# Side-chain changes in a minibinder against a STAS/SEC14 domain protein

The starting design was an 89-residue minibinder with helices and five strands, modelled against a STAS/SEC14 domain-containing protein from Chloroflexota.

Target: MQNFVEWATEEQNSLLYVFRGTWNWDEVEDTVIEGDLLMNEVMHPVNIILDIQNAGNLLGPGFLVHARRIFGVAHPNCSGRIVLIQADPTIHSVHTLLNRAFSPIFSQIDVYYADSYEEAARLLSHRNGHPNTY

Starting design: MEDIEEFIEEIIEKIKEAVEEEIEENPDADRIVVDVELSNGKPVTITGNKEHLKYLMERDPATIFFRKGKFYLEFEGDNTRYIFELEEE

The binder's fifth strand lay across the site. Its Arg81 formed a salt bridge with target Asp36, and backbone hydrogen bonds tied this region to target Ala74 and Asn40. Binder Arg67 and Lys68 met an acidic helical patch of target Asp26, Glu29 and Asp30, while binder Phe65 and Tyr72 covered target Ile33.

All structures and binding effects here come from computation, not experiment. Each mutant was made from, and compared with, the best design so far, called the template.

## T47S/K68Y/I83V

T47S/K68Y/I83V underperformed the starting design in silico. Binder Tyr68 still rested against target Asp30 but could not keep lysine's salt bridges, and binder Arg67 lost its pairing with target Asp26. Ser47 and Val83 in the binder behaved much as their predecessors had, so the lost charge was a plausible cause.

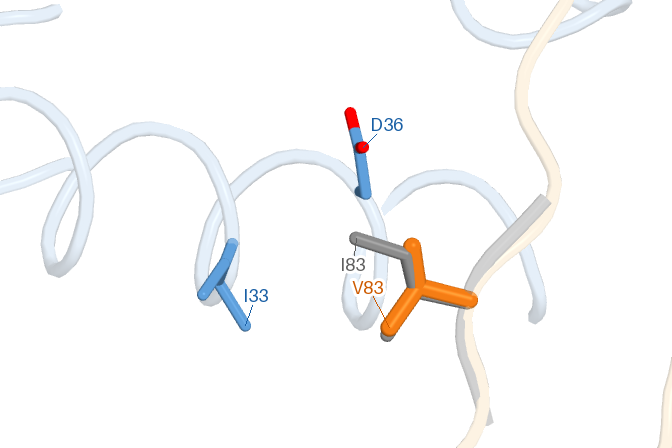
I83V near target Ile33 and Asp36, with the old side chain gray, the new one orange and target residues blue. Each close-up shows one of several predicted models, with close polar atoms joined by dashes; the text goes by what most predictions agree on, which may be fewer bonds.

## E85L

E85L was predicted to improve binding and became the template. On the binder's fifth strand, glutamate had lain against target Leu37, which leucine only grazed. Binder Thr47 and Glu76 gained contacts with target Asn40 and Val73, while binder Arg81 lost some of its hold on target Val73 and Ala74. Removing a negative charge near an acidic surface may have helped.

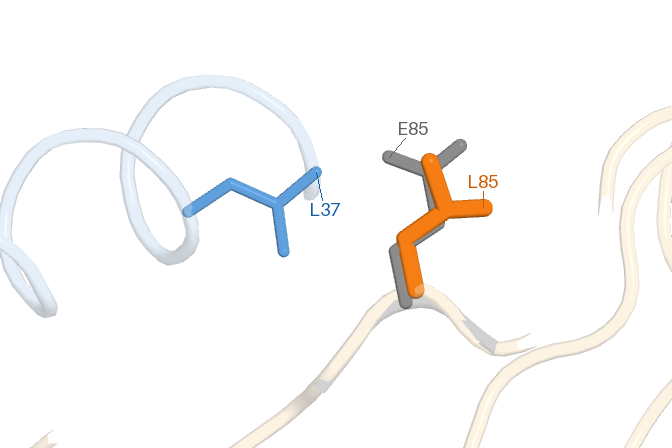
E85L beside target Leu37.

## R31A/R81A/F84L

Predicted affinity was much lower for R31A/R81A/F84L. Binder Ala81 kept the backbone bond to target Ala74 but lost the salt bridge to Asp36 and the hydrogen bond to Arg69's backbone. Binder Ala31 gave up a hydrogen bond to the backbone of target Glu41, and binder Leu84 only brushed target Asn40, where phenylalanine had packed. Any of these losses could have contributed.

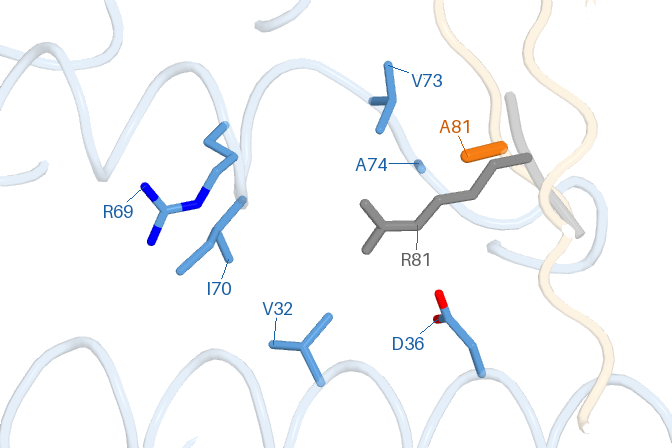
R81A with target Asp36, Arg69, Val73 and Ala74.

## H52L

H52L was predicted to impair binding severely. From the binder's second helix, histidine had touched target Pro76 and Tyr134, whereas leucine met target Asn40 and Met43. Binder Arg31, Thr47 and Phe65 also lost packing, despite new contacts from binder Asn49 and Glu51. The flat, polar ring may have seated the binder in a way leucine could not.

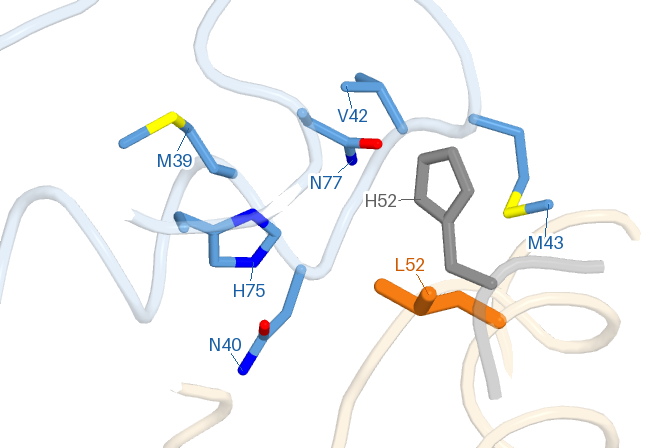
H52L near target Asn40 and Met43, with the old binder laid onto the new pose.

## E25A/K68R/I83V

E25A/K68R/I83V left predicted affinity essentially unchanged, and the template stayed. Binder position 25 lay outside the interface. Binder Arg68 kept the salt bridge to target Asp30, though not Asp26, and binder Val83 lost contact with target Ile33 but kept its backbone bond to Asn40. This tolerance suggested that I83V alone had not caused the first mutant's decline.

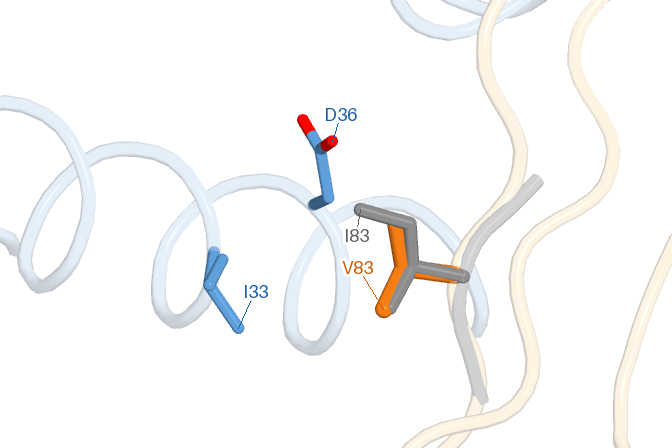
I83V beside target Ile33 and Asp36.

## R31Y/E76N/R81Y

R31Y/E76N/R81Y underperformed badly in silico and could not be placed reliably on the target. Binder Arg31 had reached target Glu41 and Met43, Glu76 had touched target Val73, and Arg81 had paired with target Asp36. Losing the arginines probably weakened the match to this acidic surface.

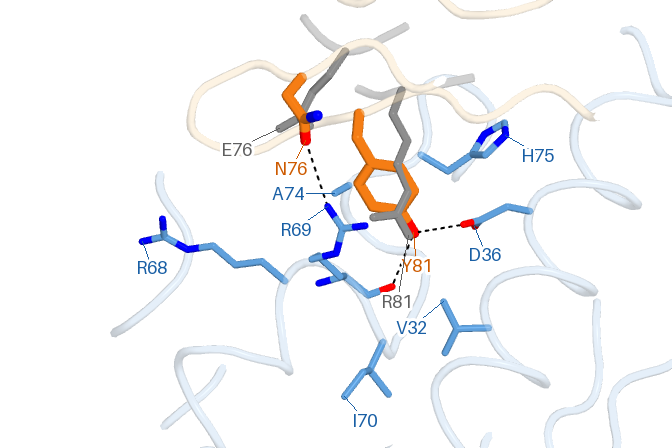
R81Y and E76N with target Asp36, Arg69 and Ala74.

## L56P/R67L/K68S

For L56P/R67L/K68S, predicted affinity was far lower and the binding position uncertain. The binder lost the positive side chains that had paired with target Asp26, Glu29 and Asp30. Proline may also have distorted its second helix, where Leu56 had only skimmed target Pro76.

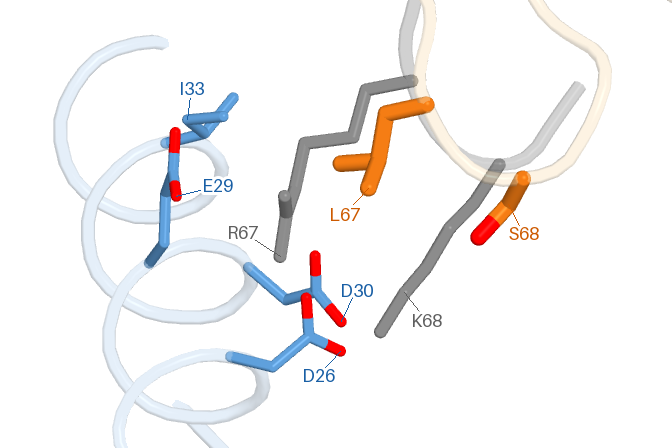
R67L and K68S near target Asp26, Glu29 and Asp30, with the mutant laid onto the earlier design's pose.

## P61N/K68R/N79M

P61N/K68R/N79M outperformed the template in silico and replaced it, carrying E85L along. In a binder loop, Met79 kept the backbone bond to target Ala74 and added contact with target Ile105, a suitable partner for a flexible hydrophobic chain. Binder Arg68 paired with target Asp30, and position 61 stayed off the interface. The methionine offered the likeliest explanation, but it was not tested alone.

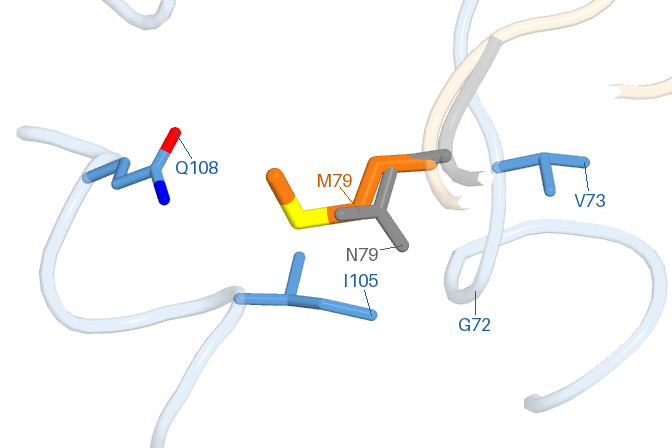
N79M with target Val73, Ile105 and Gln108.

## D30W

With D30W, predicted affinity was lower. This binder loop position only grazed target Met43, whether it held aspartate or tryptophan. The neighbouring binder Arg31 lost its hydrogen bond to the backbone of target Glu41, so the bulky ring may have disturbed the loop while adding no useful packing.

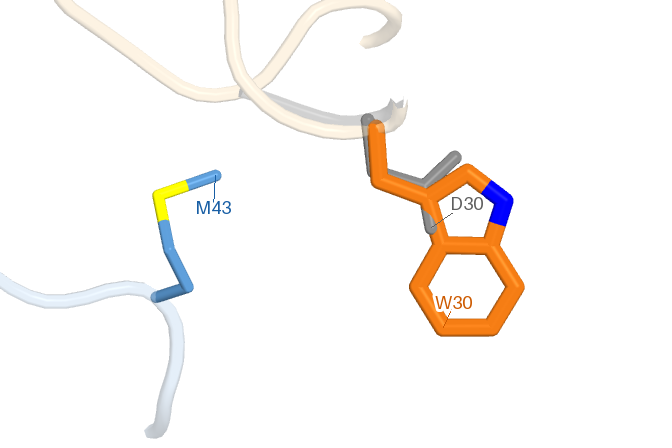
Binder change D30W near target Met43.

## N49H/E76I/Y82K

N49H/E76I/Y82K was predicted to impair binding greatly. Binder Tyr82 had spanned target Asn40, His75 and Pro76, but lysine reached only Pro76. Binder Ile76 lost target Val73, and binder His52 moved from target Pro76 toward Asn40. Binder His49 still met target Met43. Loss of the broad aromatic surface at position 82 may have mattered most.

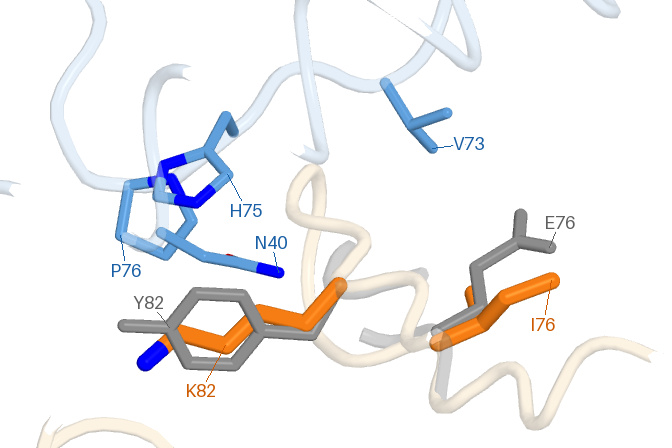
Y82K and E76I with target Asn40, Val73, His75 and Pro76.

## T47H/R68S/R81Q

T47H/R68S/R81Q fell far below the template in silico, and the binder shifted on the target. Binder Ser68 lost target Asp30, and binder Gln81 offered target Asp36 a neutral hydrogen bond in place of a salt bridge. Binder His47 bonded to the backbone of target Asn40, but this apparently could not offset the missing charges.

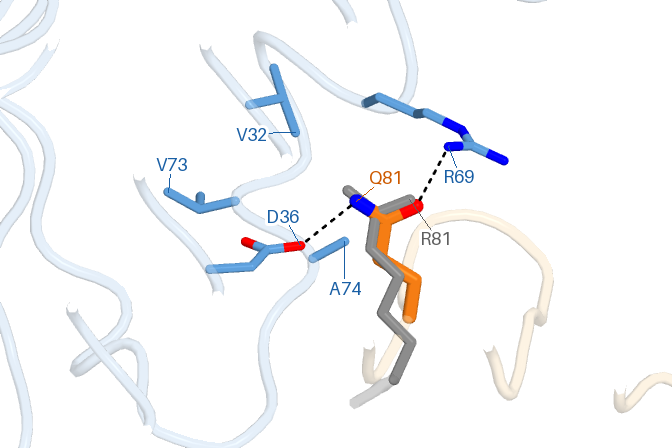
R81Q with target Asp36, Arg69, Val73 and Ala74.

## G48Q/Y55I/I83T

Predicted affinity dropped sharply with G48Q/Y55I/I83T. Binder Thr83 lost target Ile33, as the tolerated valine had, and position 55 remained away from the target. In the binder's second strand, Gln48 brushed target Asn40, Val42, His75 and Asn77, while adjacent Thr47 lost its packing. A side chain in place of glycine may have crowded the interface.

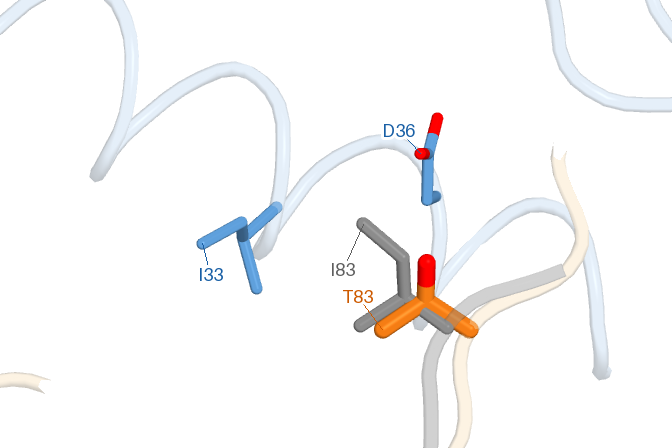
I83T beside target Ile33 and Asp36.

## D35S/Y55P/F75K

D35S/Y55P/F75K underperformed by a wide margin in silico. None of these binder positions held a lasting contact with the target before or after, and the small differences elsewhere did not explain the result. Proline in a helix and lysine replacing a strand phenylalanine may have compromised the fold.

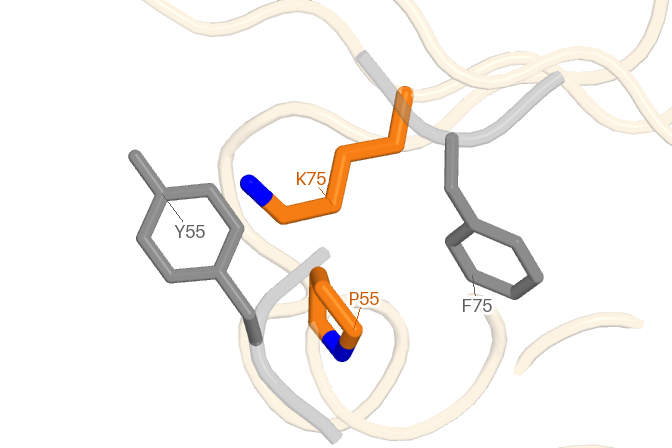
Y55P and F75K, with the old binder laid onto the new pose and no target residue close enough to draw.

## N49H

N49H alone roughly matched the template in silico and was not kept. Histidine, like asparagine, lay against target Met43, although binder Arg31 lost its bond to the backbone of target Glu41 and binder Tyr82 lost target Asn40. This pointed to E76I, Y82K or the combination as the trouble in N49H/E76I/Y82K.

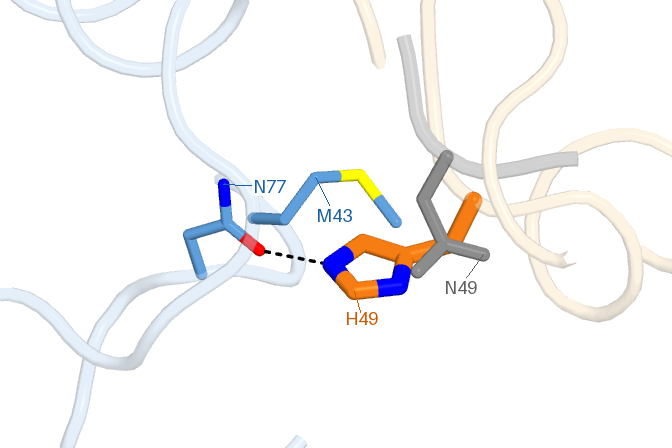
N49H with target Met43 and Asn77.

## R67H/R68I/I83Q

R67H/R68I/I83Q was predicted to impair binding drastically, and no dependable complex emerged. Mostly neutral histidine and nonpolar isoleucine replaced the binder arginines paired with target Glu29 and Asp30, while glutamine put a polar group where Ile83 had met target Ile33. Lost charge pairing was again a likely contributor.

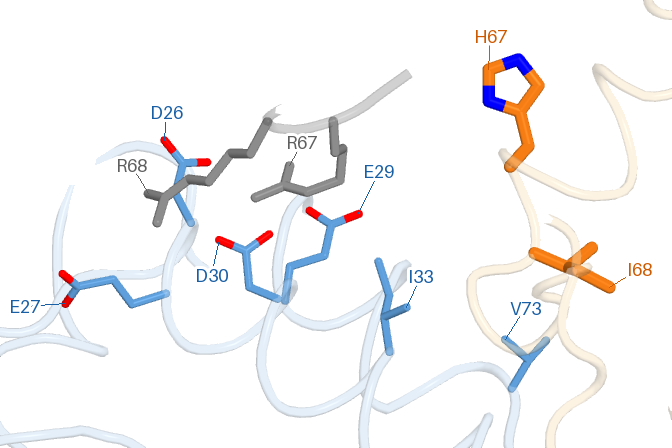
R67H and R68I near target Asp26, Glu29 and Asp30, with the mutant laid onto the earlier design's pose.

## E37Q

E37Q made no appreciable difference to predicted affinity and was not adopted. Neither side chain at this position in the binder's first strand engaged the target.

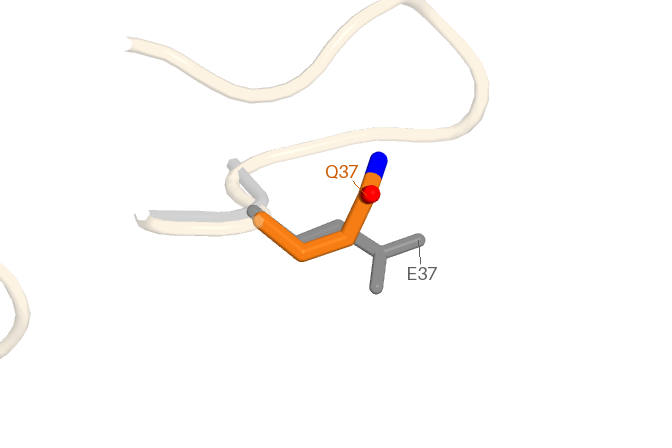
E37Q, with no target residue close enough to draw.

## The resulting design

The best design carried P61N/K68R/N79M/E85L. It far outperformed the starting design in silico, and its interface was modelled with confidence.

Final design: MEDIEEFIEEIIEKIKEAVEEEIEENPDADRIVVDVELSNGKPVTITGNKEHLKYLMERDNATIFFRRGKFYLEFEGDMTRYIFLLEEE

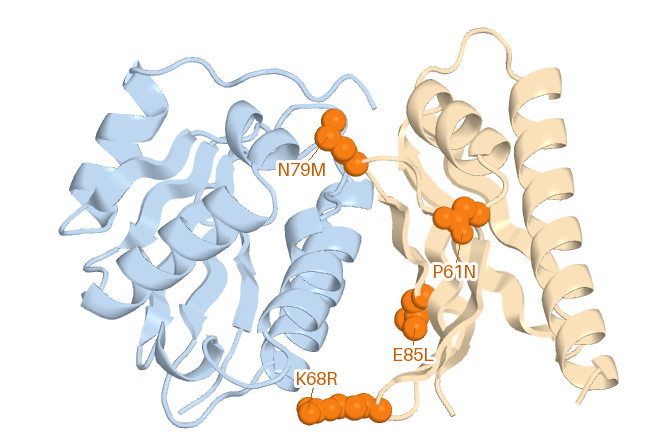
The whole final complex, with the target pale blue, the binder pale orange and side chains that differ from the start as orange spheres.

## What the target asks of a binder

The predictions favored positive side chains facing the target's acids: binder Arg81 at target Asp36, Arg67 at target Glu29 and Asp30, and arginine or lysine at 68 beside target Asp30. Binder Arg31 also paired with target Glu41. Every mutant that removed one of these charges fared worse, though always alongside other changes.

Packing came from binder His52 at target Pro76, aromatic Tyr82 and Phe84 around target Asn40, and Phe65, Tyr72 and Ile83 over target Ile33. Backbone bonds from binder positions 79, 81 and 83 held target Ala74 and Asn40. The models preferred leucine to glutamate at binder position 85, and possibly methionine at 79, reaching target Ile105.

Among single changes, the predictions disfavored leucine at binder position 52 and tryptophan at 30. Less directly, they argued against replacing binder Gly48 or Tyr82, and against proline in the second helix, even away from the interface.